User: SixA, a phosphohistidine phosphatase, presents a site rich in lysine and arginine, with aromatic rings and loop backbone among the charges. How does a small helical binder deal with such a mixed surface?

The target sequence: MRHAKSSWKYPDLSDHERPLKKRGRKASVKIAKELIRLEWIPNKLFSSDSARTKETWAKMNKYFKDIEVEYSRKFYHSKPKKIMKNIPDELNYETIMILGHNPGCADFLEHLCGEWHRMPTAATALLTIKDNSKSWKESGNWNLEELLLPRDL

The starting binder, 94 residues long: GDDDEDAARDRAGSLLSPAQKQQILAILDRADTGDPRRGVDELMALTERYGAAAPEPSAILYEIEFNVNDAIGDGVPNEDYRELLAFIRVRAEQ

Model: Any polar group it covers gives up water and needs a new partner, while nonpolar surfaces need a close fit. Each trial mutates the binder and compares the result with the best design so far. All structures and changes in binding here are computed, not measured.

User: Does F87Y strengthen the binder's hold on the target?

Model: Yes, it is predicted to, and it is carried forward. On helix 5, F87 lies against target W8, Y10, P11 and R18. Tyrosine keeps those neighbors and adds hydrogen bonds to the backbone of target L13 and D15. Its hydroxyl probably satisfies polar groups that phenylalanine cannot.

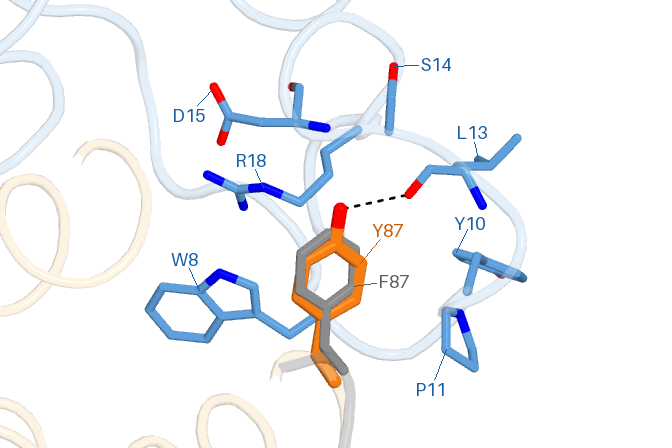
F87Y beside target W8, Y10, P11, L13, D15 and R18, with the old side chain gray, the new one orange and target residues blue. These views use one predicted model apiece and draw its polar contacts as dashes; the description keeps to bonds found in a majority of the models.

User: Rank D80E against the best design so far: which binds more strongly?

Model: The variant appears stronger in the prediction, so E80 stays. D80, on helix 5, forms salt bridges with target K5, K21 and R23, whereas glutamate here keeps only K5. Nearby, binder N67 loses its hydrogen bonds to target W8 and R18. The longer acid may sit more comfortably, but the contacts do not explain the gain.

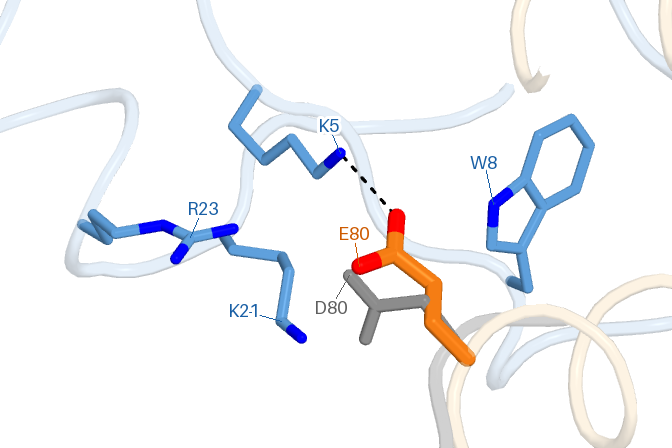
D80E with target K5, W8, K21 and R23.

User: Is Y87H deleterious to binding?

Model: Yes, predicted binding is far weaker, and tyrosine stays. The variant cannot be placed reliably on the target, so its contacts are unknown. Histidine can form hydrogen bonds, but its smaller, more polar ring may fail to cover target W8 and P11 while reaching the loop backbone.

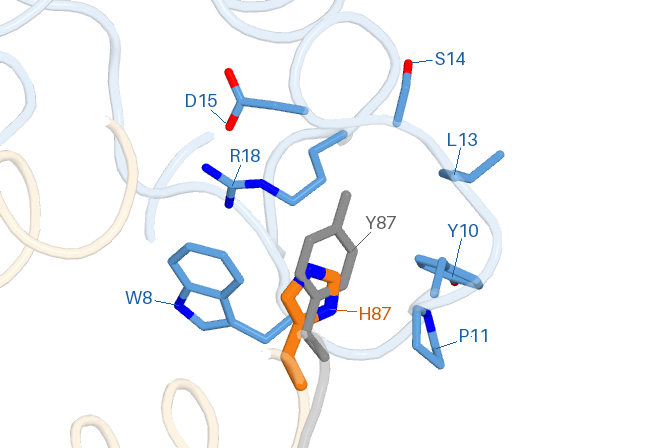
Y87H with target W8, Y10, P11, L13, S14, D15 and R18.

User: Does Y50H + Y87W tighten binding?

Model: Yes, modelled binding strengthens, and both mutations are kept. Binder position 50, on helix 3, has no lasting target contact before or after. W87 rests against target W8, P11, S14, D15 and R18, giving up Y10 and keeping only the backbone hydrogen bond to L13. A broader ring that still carries a donor plausibly suits this loop, though neither mutation is tested alone.

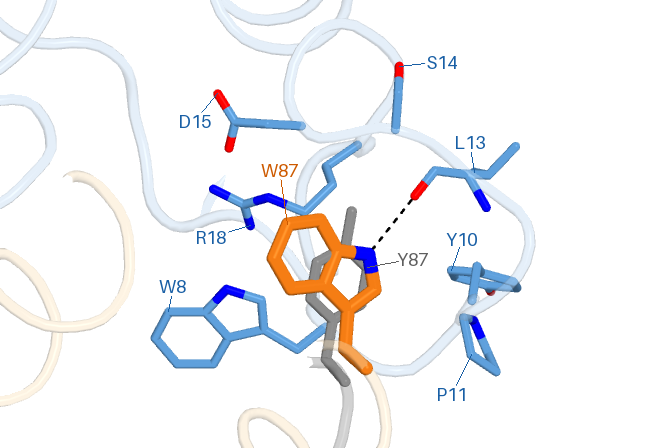
Y87W among target W8, Y10, P11, L13, S14, D15 and R18.

User: Which binds more strongly, L43I + E65Q or the best design so far?

Model: The best design so far, by a large predicted margin. Neither L43 on helix 3 nor E65 on helix 4 consistently touches the target, yet the variant has no dependable binding arrangement. The binder's own fold might be disturbed, but the contacts offer no explanation and single out neither mutation.

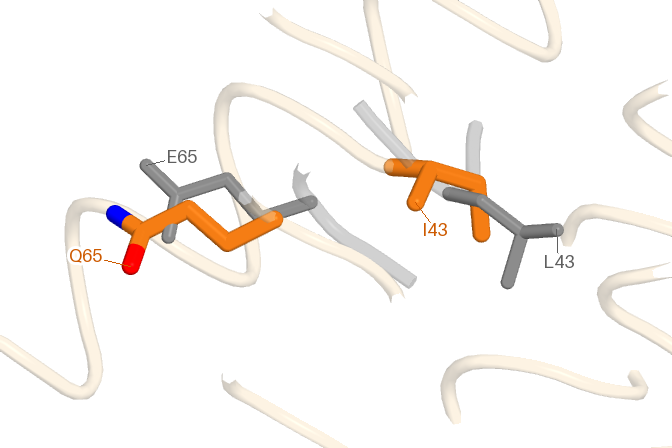
L43I + E65Q, with no target residue near enough to draw.

User: Does T47V harm binding?

Model: No, it is predicted to be neutral, and it is not kept. Valine swaps a hydroxyl for a methyl on helix 3, where neither side chain keeps contact with the target.

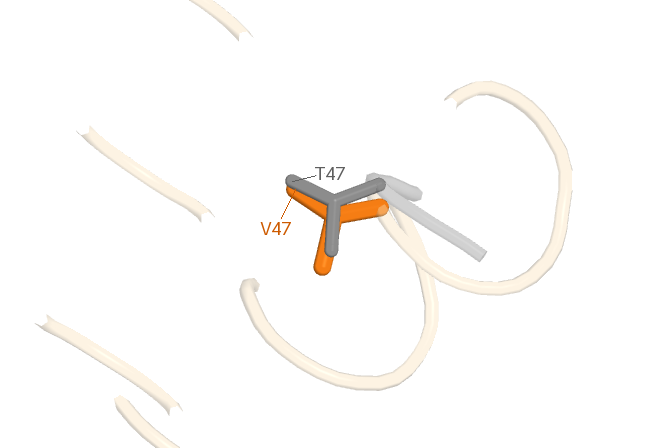
T47V, with no target residue within drawing range.

User: Does E83D + R91Y strengthen the hold?

Model: No, computed binding gets much weaker, and both are dropped. On helix 5, E83 forms a salt bridge with target K9, and R91 leans on target S14. The variant's placement is uncertain. A shorter acid might miss the lysine, or a rigid ring might fit poorly by the serine, but this trial cannot separate the two.

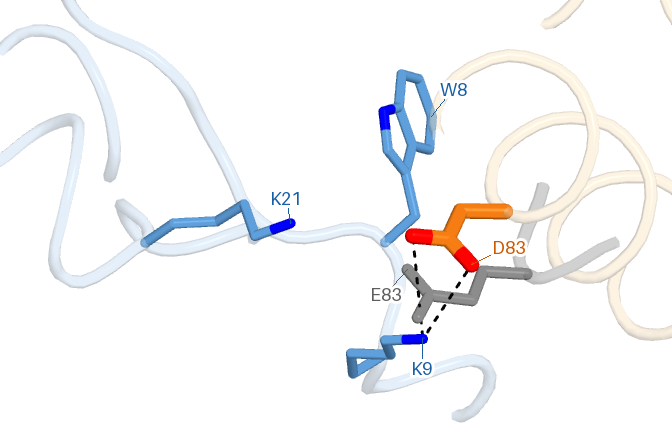
E83D with target W8, K9 and K21.

User: How does A19E rank against the best design so far?

Model: They look equivalent in the prediction, so alanine remains. This helix 2 position engages the target with neither residue, which suggests that negative charge adds little without a partner, even against a basic site.

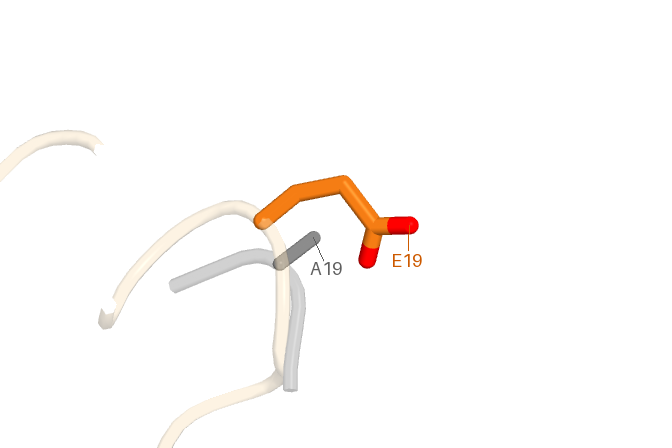
A19E, with no target residue close enough to show.

User: Is D10H + V76I deleterious?

Model: Yes, binding is expected to weaken, and the pair is set aside. On helix 1, D10 forms a salt bridge with target K82, while histidine instead lies against target R73 and Y76. In a binder loop, V76 only grazes target K5 and W8, and isoleucine settles against W8. Binder D6 picks up target K82, but binder E80 loses a bridge it has by now made to target K21. Lost charge pairing may outweigh the new packing, though neither mutation can be blamed alone.

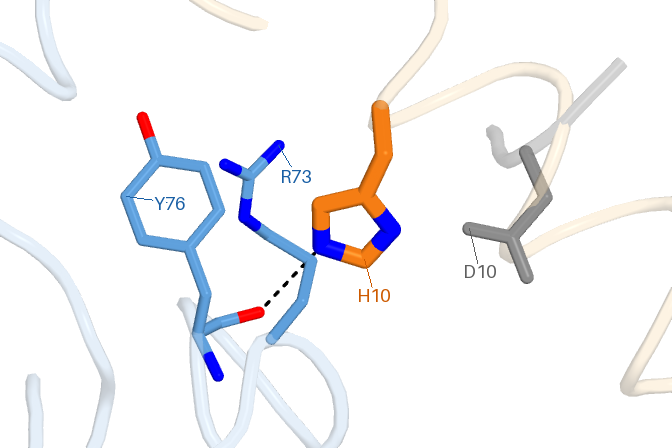
D10H with target R73 and Y76, the old binder laid onto the new pose.

User: Does E83Q improve binding?

Model: No, predicted binding stays roughly where it was, and E83 remains. Glutamine loses the salt bridge to target K9 but still lies along that lysine and also meets target W8. The charge seems dispensable when the side chain's length is preserved.

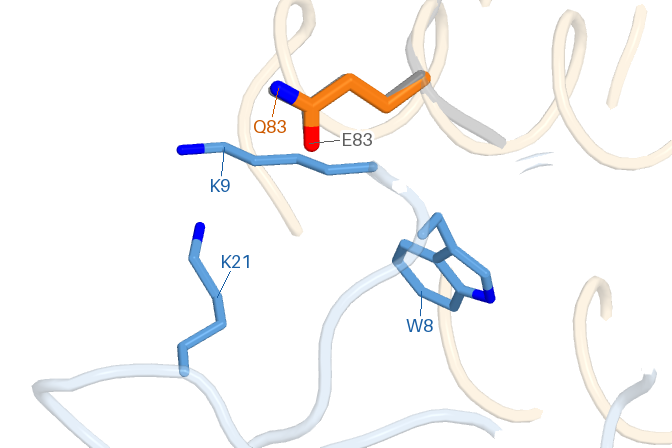
E83Q beside target W8, K9 and K21.

User: Rank E5D against the best design so far: which is stronger?

Model: Neither, as modelled, so E5 stays. Both acids on helix 1 form a salt bridge with target K79, whose flexible side chain can presumably accommodate the shorter one.

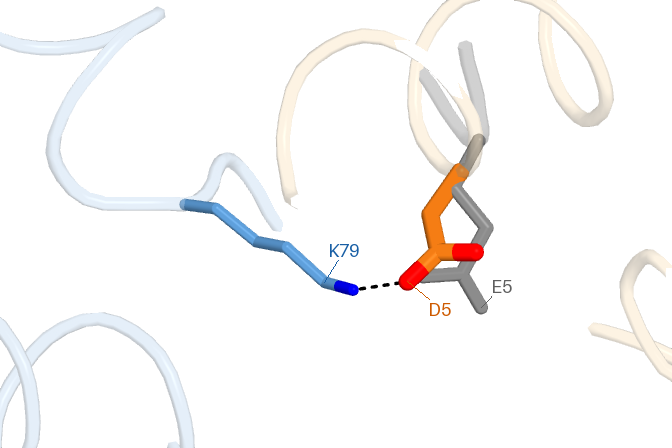
E5D beside target K79.

User: Is N67I harmful to binding?

Model: Yes, the predicted loss is large, and asparagine stays. In the best design so far, N67 on helix 4 hydrogen-bonds to target W8, D15 and R18. Isoleucine touches W8 and D15 without those bonds, the binder shifts, and helix 1 loses its salt bridges to target K79. A hydrocarbon here probably leaves polar groups covered but unpaired.

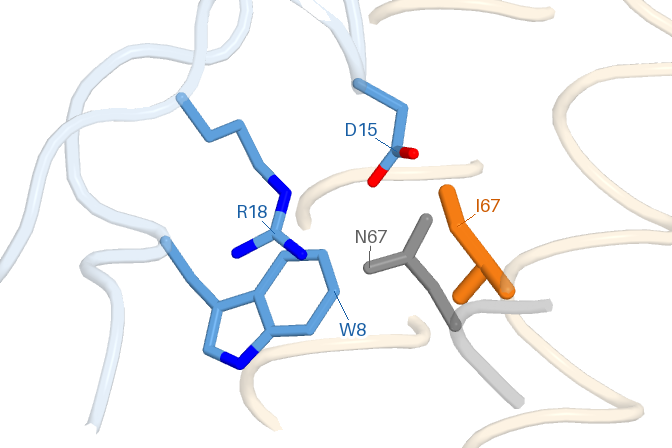
N67I with target W8, D15 and R18.

User: Does R91I strengthen binding?

Model: No, computed binding falls sharply, and R91 is retained. Arginine rests on target S14, while the isoleucine variant yields no trustworthy complex. A long, flexible polar chain may suit this spot better than a branched nonpolar one, although that contact hardly explains so large a loss.

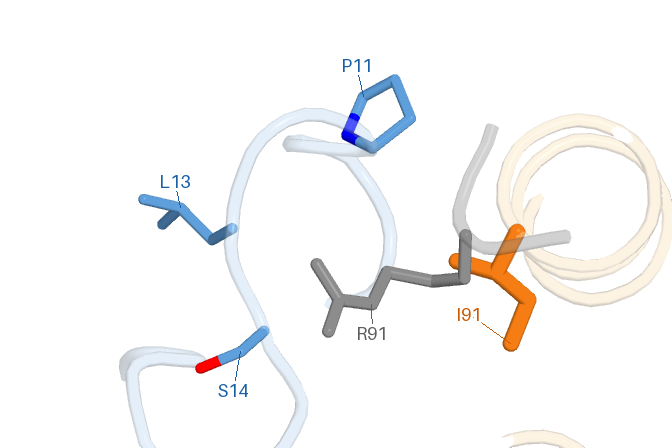
R91I near target P11, L13 and S14.

User: Which holds the target better, E80L or the best design so far?

Model: The best design so far is predicted to bind far more strongly. Its E80 pairs with target K5 and K21. Where the variant sits is unclear, but leucine cannot form salt bridges. Since both aspartate and glutamate do, this basic patch seems to call for an acid.

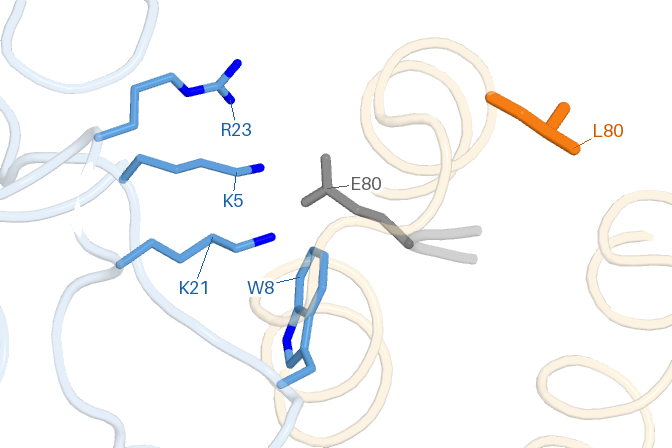
E80L with target K5, W8, K21 and R23, the variant laid onto the earlier design's pose.

User: Is R9T deleterious?

Model: No, it is neutral in the prediction, and it is not adopted. R9 on helix 1 hydrogen-bonds to the backbone of target Y76 and H77 but sits near the positive target K82. Threonine simply touches Y76, and binder D2 and E5 lose their bridges to target K79. Relief of repulsion may offset the lost bonds.

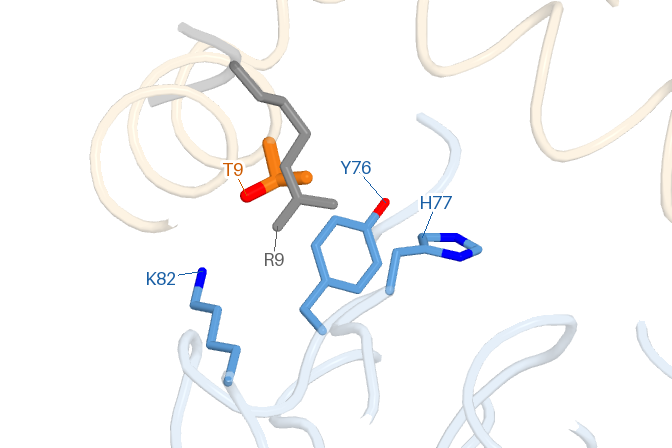
R9T with target Y76, H77 and K82, the old binder laid onto the new pose.

User: Does N67S give a firmer hold?

Model: No, modelled binding gets weaker, so N67 stays. Serine still touches target W8 but loses the hydrogen bonds to target W8, D15 and R18. Though polar, it is probably too short to link them as the amide does.

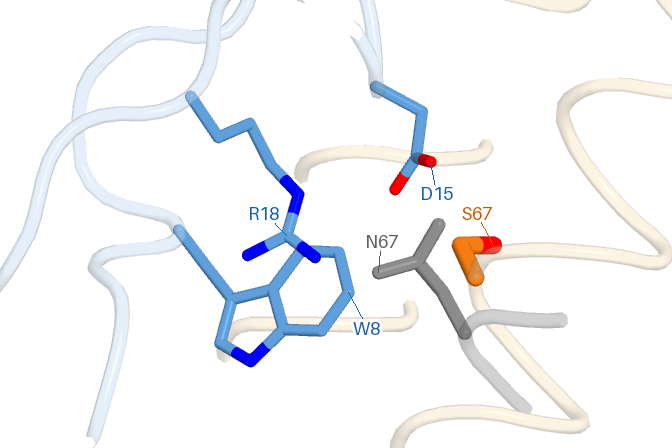
N67S beside target W8, D15 and R18.

User: Which design comes out best overall?

Model: The one carrying Y50H + D80E + F87W. It is predicted to bind far better than the start, with a confidently modelled interface.

Its sequence: GDDDEDAARDRAGSLLSPAQKQQILAILDRADTGDPRRGVDELMALTERHGAAAPEPSAILYEIEFNVNDAIGDGVPNEEYRELLAWIRVRAEQ

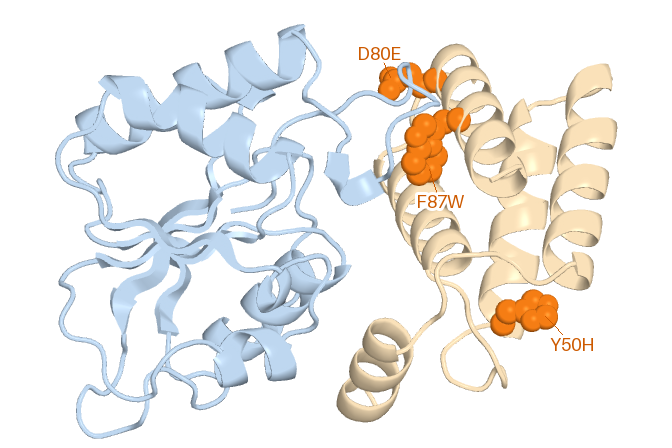
The final complex, with the target pale blue, the binder pale orange and the side chains of Y50H + D80E + F87W as orange spheres.

User: What does this target want from a binder?

Model: The predictions favor helices 4 and 5 gripping the target stretch from K5 to K21. On the binder, that means a large aromatic with a hydrogen-bond donor at 87, asparagine at 67, an acid at 80, preferably glutamate, and arginine retained at 91. Binder D70 and D74 also pair with target R2, and binder A71 and L84 cover target W8, though none of these is varied.

The predictions tolerate E5D, R9T and E83Q at the interface, and A19E and T47V away from it. They disfavor histidine at 87, serine at 67, and the aliphatic replacements tried at 67, 80 and 91. They also argue against assuming that positions outside the interface are free to change, since L43I + E65Q carries a large predicted cost.